Mutational analysis of a nanobody designed against a Prevotellaceae tetratricopeptide repeat protein

The target is a tetratricopeptide repeat protein from Prevotellaceae, of which this sequence may be a single domain: MKLFRNLFRKKERKEPEVTVAEHERPIFEGQEAATEESAQTAESSDSLLDTFNRLQQQADKSPEDTDLLLRMAEIAYQLKDYVAMQDACEKAIVVDNRLLRAYHLYAQACSAQHDTINAIAMSTKAIMLLEEQDTAYPSAAELYRLRGQQLMLVGDKAGAETDMKKMLQLDSSAARQVSGDFEAEGRD

The site is a mostly helical surface that takes in short connecting loops. The binder is a 120-residue nanobody (VHH) with this starting sequence: QVQLQESGGGLVQAGGSLRLSCAASGRISGEYDAAWFRQTPGKEREFVAAITWKGKMKLYADSVKGRLTISRGNAKNTVSLQMNVLKPDDTAVYYCAAYIRVDGKPKIYWGQGTQVTVSS

Structure prediction before any mutation:
């Protein structure tokens, strides 16, 4: 009788809010988190909203500009407007369905909305593209962390452990590469 | 407001096959993600498979990859789980779940579960 309540409480209440909001650090920067500590920076939020609205007007005139759509998604993330974030990612994917960054941002939006199934689906697509293209992706470790966290929420412990091991491997390799030499490899 | 009806459970010999089906009814748009979970006594409910509406992606737990296939049925608002090469370890209560957006928020609706028993 109480089994369903315990499972739902365990999966829904403990994980989604804390891990997503606090630990989600985009590769470009985490300065918005520091500004969030100030709490009363309404001016910063108004500036972001103005930027988003300008980008929206530009996207209306150039709907195939995926860089613009991705910037809108990134601003929407900082605004915590996950519906707008998801909409921008969907539009970018319609234009280019192999755009890894769009699927990654989409998964972040899904995770923030507690849409665990779509977070797993979108991060899986991003991971498939990452591995298929054999291209350096600065946020690769963060991508595996995201999917691993979502897999734990749905009770796929084995899948989550695999992703967490991959995340750690990527972090360790990046740390060794930087500390092992001073060469500006530059490329990837 | 959304009800899920599961069917296709039962007793099967090891190595055999079963097909589970989940029909959703009530106030439903037809645009929903679906999943199967299973639970054995004394253990936590575990993910088995999911099928998304957007992207049309199929996801599987590692423990069932290659043996189970999730698909949308021909009947409206149905999802199926084809289970092949069944093992005694597949014995569990199987639950269908539907992930539906209500006023922009995702909600999860659960079926009552169907027993699958795999005899050696």
């Amino acid at each position: 009788m109480k089994l369903f309540r315990n499972l739902f409480r365990k999966k829904e209440r403990k994980e989604p809010e804390v891990t997503v909001a606090e630990h989600e650090r985009p590769i470009f920067e985490g300065q918005e988190a520091a500004t969030e500590e100030s709490a009363q920076t309404a001016e910063s939020s108004d500036s972001l909203l103005d930027t988003f609205n300008r980008l929206q007007q530009q996207a209306d005139k150039s709907p195939e500009d995926t860089d613009l759509l991705l910037r809108m998604a990134e601003i929407a993330y900082q605004l915590k407007d996950y519906v707008a974030m998801q909409d921008a990612c969907e539009k970018a994917i319609v234009v280019d369905n192999r755009l890894l960054r769009a699927y990654h941002l989409y998964a972040q939006a899904c995770s923030a909305q507690h849409d665990t199934i779509n977070a797993i689906a979108m991060s899986t697509k991003a991971i498939m593209l990452l591995e298929e293209q054999d291209t350096a992706y600065p946020s690769a470790a963060e991508l595996y962390r995201l999917r691993g966290q979502q897999l734990m929420l749905v009770g796929d412990k084995a899948g989550a452990e695999t992703d967490m091991k991959k995340m750690l491997q990527l972090d360790s390799s990046a740390a060794r590469q930087v500390s092992g030499d001073f060469e500006a490899e530059g490329r990837d | 407001q959304v009800q899920l009806q599961e069917s296709g459970g039962g007793l099967v010999q090891a190595g055999g096959s079963l097909r589970l089906s989940c029909a959703a009814s009530g106030r439903i748009s037809g645009e929903y993600d679906a999943a199967w979970f299973r639970q054995t006594p004394g253990k936590e409910r575990e993910f088995v498979a999911a099928i998304t509406w957007k992207g049309k992606m199929k996801l599987y737990a590692d423990s069932v990859k290659g043996r189970l296939t999730i698909s949308r049925g021909n009947a409206k608002n149905t999802v199926s789980l084809q289970m092949n090469v069944l093992k005694p370890d597949d014995t569990a209560v199987y639950y269908c779940a539907a992930y539906i957006r209500v006023d922009g928020k995702p909600k999860i609706y659960w079926g009552q579960g169907t027993q699958v028993t795999v005899s050696s």

All structures and changes in binding are computed, and none has been checked by experiment. Residues are numbered sequentially along each chain, not by an antibody scheme. Each candidate is made from the best design so far, called the reference, and compared with it. Mutations are always in the binder.

In the starting design, binder Asp33 (CDR1), Ala50 (CDR2) and Tyr99 (CDR3) gather around target Ile117. In CDR2, Met57 lies against target Ala121 and Lys125, and Leu59 against Ile120 and Ala121. Binder Lys54 (CDR2), Arg101 (CDR3) and Glu44 (framework) form salt bridges with target Glu90, Asp115 and Lys10, respectively. Pro106 of CDR3 meets target His114, and framework Phe37 and Phe47 cover target Val154.

With D33S+M57P+L59T, the modelled complex seems far more loosely bound. In the reference, binder Asp33 hydrogen-bonds to target Asn118, while Met57 and Leu59 lie further along the same helix. The candidate has no reliable placement on the target. Shortening both nonpolar CDR2 side chains may uncover that helix, and proline may also distort the binder's backbone.

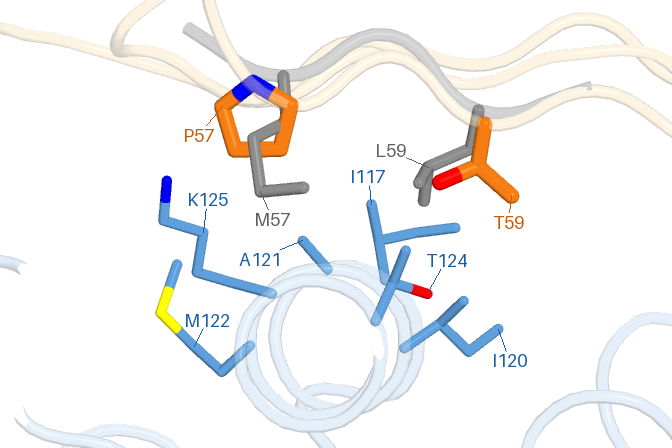
L59T and M57P are overlaid on the reference pose near target Ile120, Ala121 and Lys125, with old side chains gray, new ones orange and target residues blue. Only one of the repeated predictions is pictured each time, with dashes for its possible hydrogen bonds; the text goes by what most predictions agree on, which may be fewer bonds.

Binding is evaluated for A35I+L59F+R101M, which is predicted to hurt it severely. Ala35 of CDR1 only grazes target Ile117 in the reference, and where the larger isoleucine and phenylalanine would sit is uncertain. Methionine cannot keep the salt bridge from binder Arg101 to target Asp115, which may account for part of the loss.

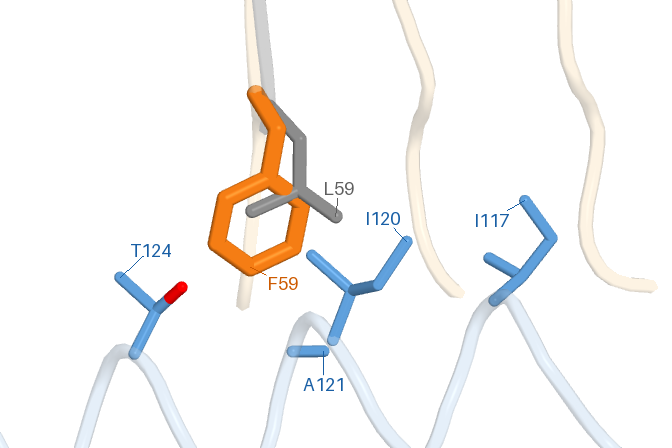
L59F is overlaid on the reference pose beside target Ile117, Ile120, Ala121 and Thr124.

L59Y+Y99K+I108V greatly weakens predicted binding to the target, and no dependable pose emerges. Lysine replaces the binder ring that rests on target Ile117, and tyrosine brings a larger, more polar group toward target Ile120 and Ala121. These are likelier causes than the change at Ile108 of CDR3, which has no stable contact in the reference.

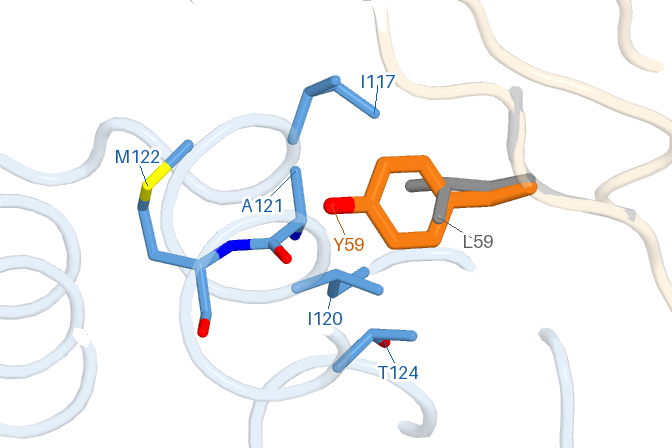
L59Y is superimposed on the reference pose near target Ile120, Ala121 and Met122.

With K54L+L59Y+I108V, the computed complex appears much less tightly bound and has no well-defined arrangement. Binder Tyr99 is retained here, so its replacement is not needed for a large loss. Leucine removes the charge that pairs with target Glu90, but that effect cannot be separated from those of the two recurring mutations.

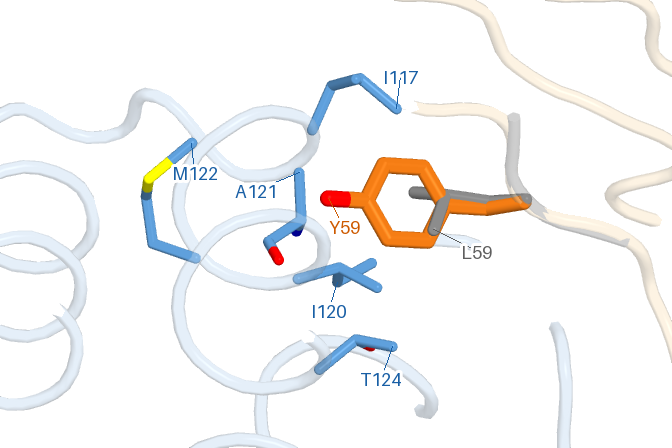
L59Y is placed on the reference pose with target Ile117, Ile120, Ala121 and Thr124.

Evaluation of D33N+A50G+L59V predicts that it hurts binding. In a shifted pose, binder Asn33 hydrogen-bonds to target Asp115, where aspartate had placed a like charge, and binder Tyr99 gains contacts with target His114 and Asp115. However, binder Gly50 loses target Ile117, and Val59 touches target Ala121 and Thr124 but not Ile120. The lost nonpolar packing may outweigh the polar gains.

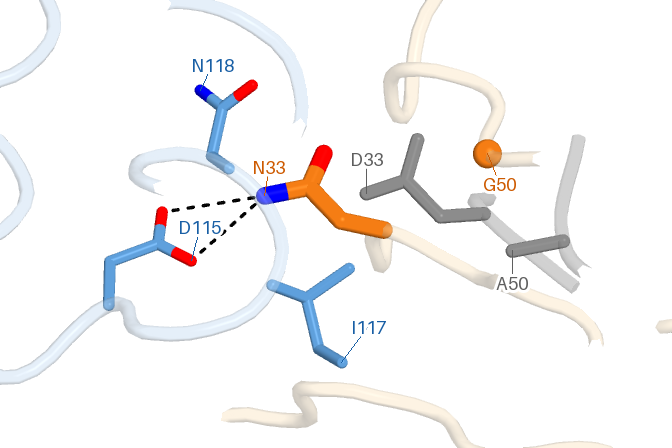
D33N and A50G are shown with target Asp115, Ile117 and Asn118.

L59Y+Y99S+R101M is expected to weaken binding sharply. It removes both the CDR3 ring on target Ile117 and the charge paired with target Asp115, while enlarging the side chain that faces Ile120. Any of these could matter, as the new contacts cannot be assigned with confidence.

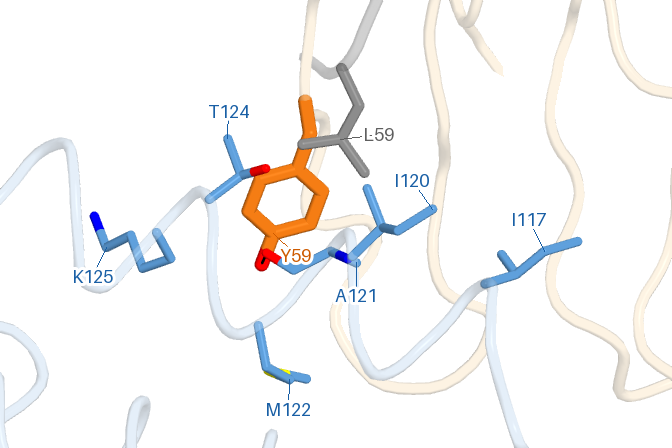
L59Y is shown among target Ile120, Ala121, Thr124 and Lys125.

With D33I+M57Q+I108R, the predicted association seems far looser, and its geometry is unresolved. Isoleucine cannot reproduce the side-chain hydrogen bond from binder Asp33 to target Asn118, and glutamine offers target Ala121 and Lys125 a more polar surface than methionine does. Both may be poor matches, while the role of the new arginine is unclear.

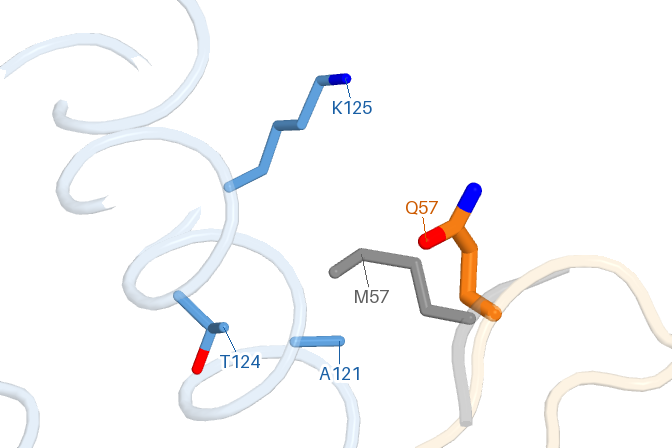
M57Q is overlaid on the reference pose beside target Ala121, Thr124 and Lys125.

Binding is computed for A35N+L59R+P106K, which harms it greatly. The original binder residues are nonpolar: Ala35 brushes target Ile117, Leu59 covers Ile120 and Ala121, and Pro106 meets His114. No trustworthy pose is found, possibly because polar and charged groups are costly to bury at these places.

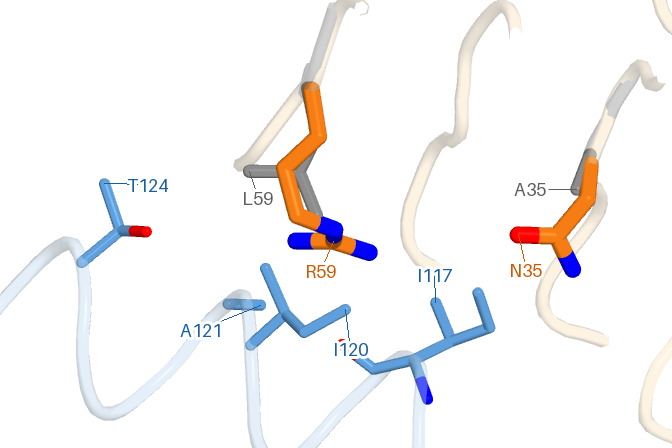
L59R and A35N are superimposed on the reference pose near target Ile117, Ile120 and Ala121.

T52M+M57W+R101G strongly weakens modelled binding. Thr52 of CDR2 sits at the edge of contact with target Ile117, Asn118 and Ala121, so enlarging it together with binder Met57 may crowd the helix. Glycine also gives up the salt bridge to target Asp115. Without a reliable pose, these explanations remain tentative.

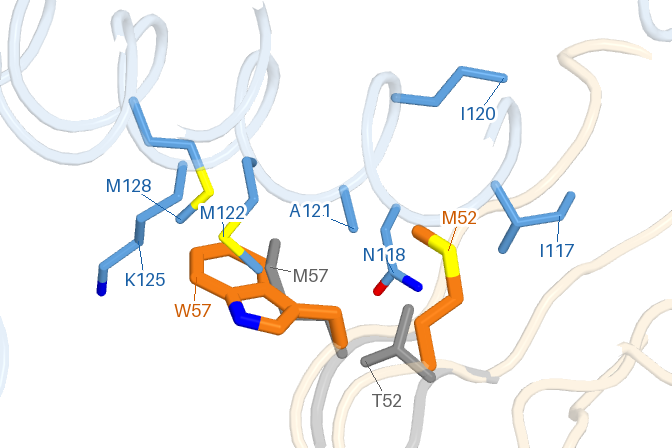
M57W and T52M are placed on the reference pose with target Asn118, Ala121, Lys125 and Met128.

With A50L+G104D+P106L, the modelled complex seems much more loosely held, with no settled orientation. Leucine may be too large for the space between binder Ala50 and target Ile117. Replacing Pro106, which rests on target His114, and Gly104, which has no lasting contact, could also reshape CDR3.

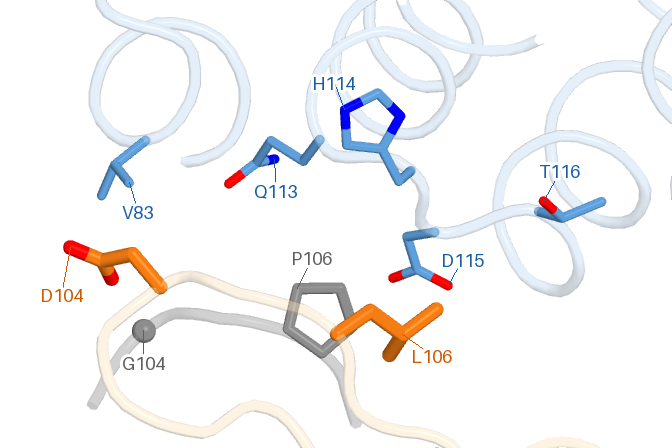
P106L and G104D are overlaid on the reference pose near target Val83, Gln113, His114 and Asp115.

Assessment of A50P+Y99L+R101E predicts a large loss of binding. Glutamate reverses the binder charge facing target Asp115, probably turning attraction into repulsion, and the other mutations alter residues that lie against target Ile117. The candidate cannot be placed well enough to test this reading.

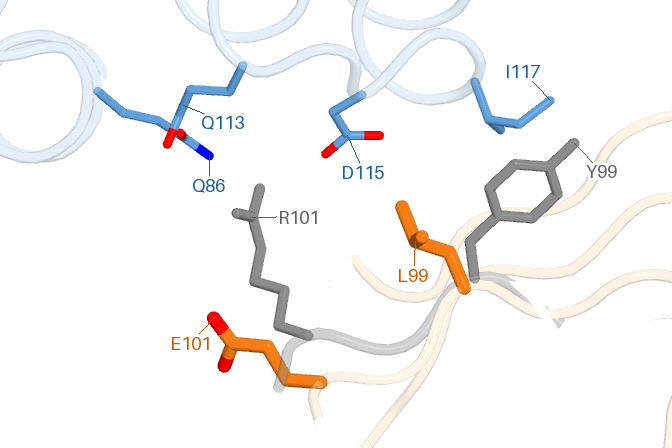
Y99L and R101E are superimposed on the reference pose with target Gln86, Gln113, Asp115 and Ile117.

E31K+A34S+G55I strengthens predicted binding to the target. Gly55 of CDR2 has no persistent contact, whereas isoleucine reaches target Met122, a suitable nonpolar partner. The pose shifts, and binder Leu59 additionally meets target Thr124. CDR1 positions 31 and 34 have no stable contact before or after, so Ile55 is the most direct explanation, although indirect effects are possible. This candidate becomes the reference.

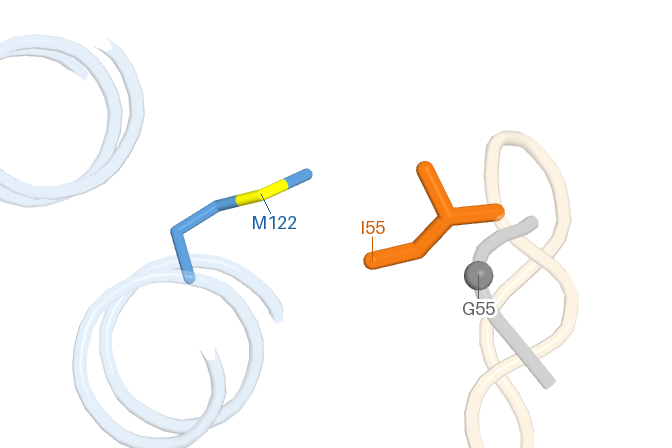
G55I is shown with target Met122.

With D33N+W53Y+K54I, the computed complex seems more tightly bound. Binder Asn33 keeps the hydrogen bond to target Asn118, lies against Ile117 and removes a negative charge from beside Asp115. Binder Ile54 trades the salt bridge with target Glu90 for packing against Tyr106 and Met122, and Tyr53 just reaches target Asn118, where tryptophan had no regular contact. Elsewhere, binder Thr52 settles against target Ala121, and Arg101 hydrogen-bonds to target Gln86. Reduced repulsion and added packing may both contribute, although D33N was not enough alongside A50G+L59V. All three mutations pass into the reference.

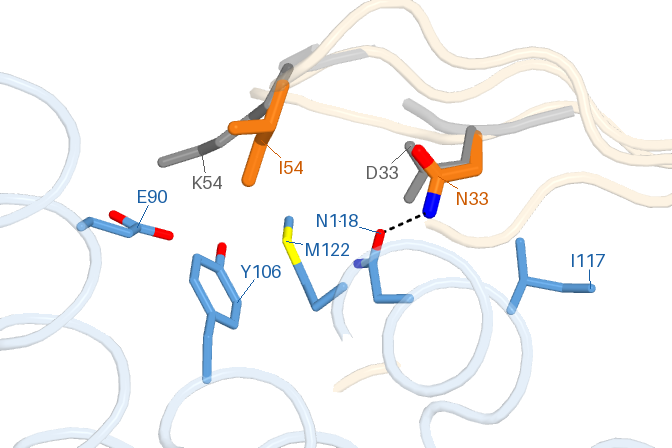
K54I and D33N are shown with target Glu90, Tyr106, Ile117, Asn118 and Met122, with the previous binder overlaid on the new pose.

Binding is evaluated for A50F+P106L+I108P, which is predicted to impair it severely and yields no dependable pose. Phenylalanine may overfill the space beside target Ile117. Binder Pro106 now rests on target Gln113 and Asp115, and removing it while adding a proline at position 108 may disturb the shape of CDR3.

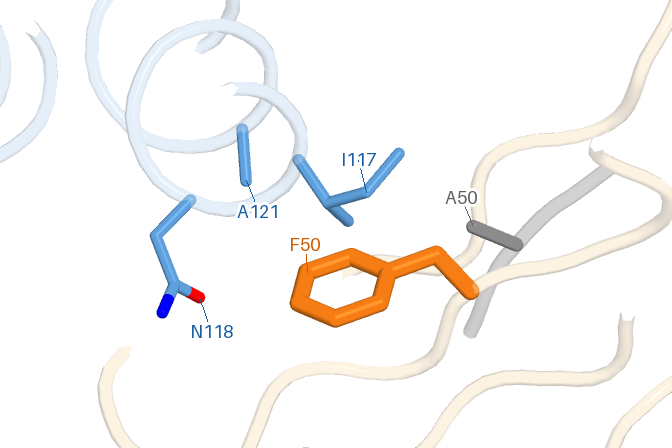
A50F is shown beside target Ile117, Asn118 and Ala121.

L59Y+Y99Q+P106G greatly reduces expected binding. In the reference, binder Leu59 fits against target Ile120, Ala121 and Thr124, and Tyr99 against Ile117. The new contacts are uncertain, but tyrosine may fit the leucine's place poorly, glutamine lacks the aromatic surface, and glycine may loosen CDR3.

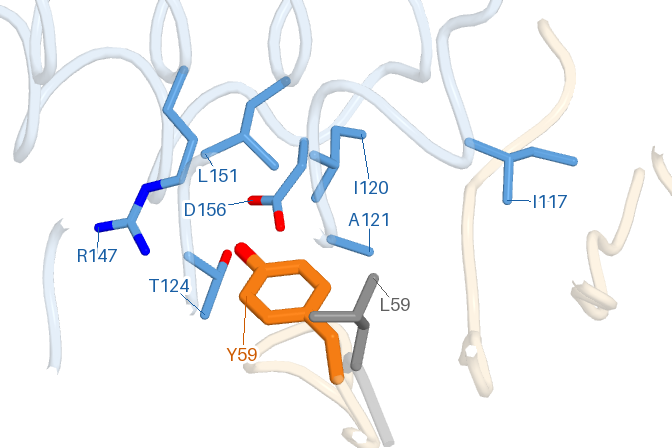
L59Y is shown with target Ile120, Ala121, Thr124, Arg147, Leu151 and Asp156.

With I54K+Y99D+G104N, the modelled complex appears more tightly bound. Where binder Tyr99 simply lay against target Ile117, Asp99 contacts Asp115 and Ile117 and hydrogen-bonds to the backbone of Thr116, Ile117 and Asn118. These residues begin a helix, where exposed backbone NH groups suit a carboxylate, which plausibly outweighs the nearby like charge of target Asp115. Restored binder Lys54 leaves target Tyr106 and Met122 and again pairs with Glu90. Binder Asn104 loses the glycine's marginal contact with target Val83 and Gln113.

The pose also shifts. Binder Asn33 now rests against target Asn118 without a hydrogen bond, and Glu44 meets target Lys157. Framework Arg45 gains a hydrogen bond to the backbone of target Val154, while Phe47 loses its own backbone bond there and its contact with target Ile117. The candidate becomes the reference.

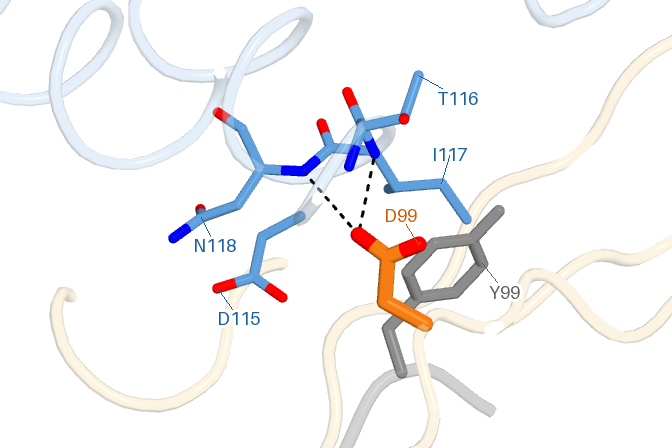
Y99D is shown with target Asp115, Thr116, Ile117 and Asn118.

A50M+I55V+D99F weakens predicted binding by a wide margin and leaves the pose undetermined. Phenylalanine cannot accept the backbone hydrogen bonds made by binder Asp99. Valine shortens Ile55, which by now nestles among target Glu90, Ile93, Tyr106 and Met122, and methionine adds bulk where binder Ala50 skims target Ala121. Each could contribute, and the reference is retained.

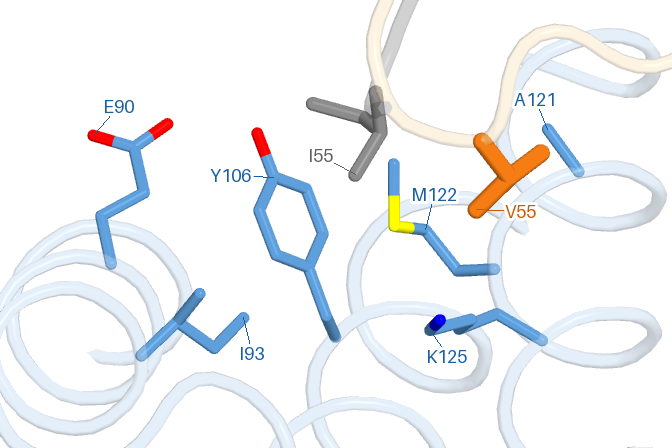
I55V is shown among target Glu90, Ile93, Tyr106 and Met122.

The best design overall carries E31K+D33N+A34S+W53Y+G55I+Y99D+G104N. It has a confidently modelled interface and is predicted to bind far better than the starting design. Its sequence is: QVQLQESGGGLVQAGGSLRLSCAASGRISGKYNSAWFRQTPGKEREFVAAITYKIKMKLYADSVKGRLTISRGNAKNTVSLQMNVLKPDDTAVYYCAADIRVDNKPKIYWGQGTQVTVSS

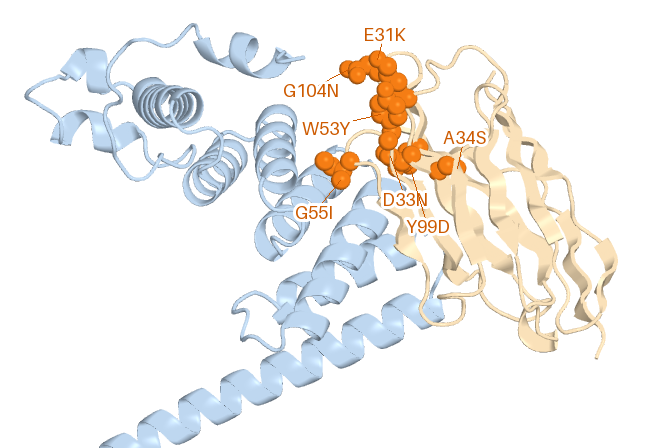
The whole final complex is shown with the target pale blue, the binder pale orange and the side chains that differ from the start as orange spheres.

Because every candidate combines mutations, preferences at single positions are inferences. At the start of the target helix, from Thr116 to Asn118, the predictions favor short polar side chains: aspartate at binder position 99 to accept backbone hydrogen bonds, and neutral asparagine at 33. Arg101 is favored alongside them, pairing with target Asp115. Further along, they favor nonpolar packing, with binder Ile55 against target Ile93, Tyr106 and Met122, Met57 against Tyr103, Met122 and Lys125, and Leu59 against Ala121, Thr124 and Lys125. Framework Phe37 and Trp110 cover target Val154, Phe47 covers Ile120, and Pro106 of CDR3 meets His114. Binder position 54 appears to accept either lysine, for target Glu90, or isoleucine, for the adjacent nonpolar surface.

The predictions disfavor combinations that replace the binder's small Ala50, exchange Leu59 for an aromatic, charged or shorter residue, substitute Met57 or Pro106, or remove the positive charge at 101. At position 99, aspartate is the only replacement tried that appears in an improved design, which suggests that the target's backbone deserves as much attention there as the charges of its side chains.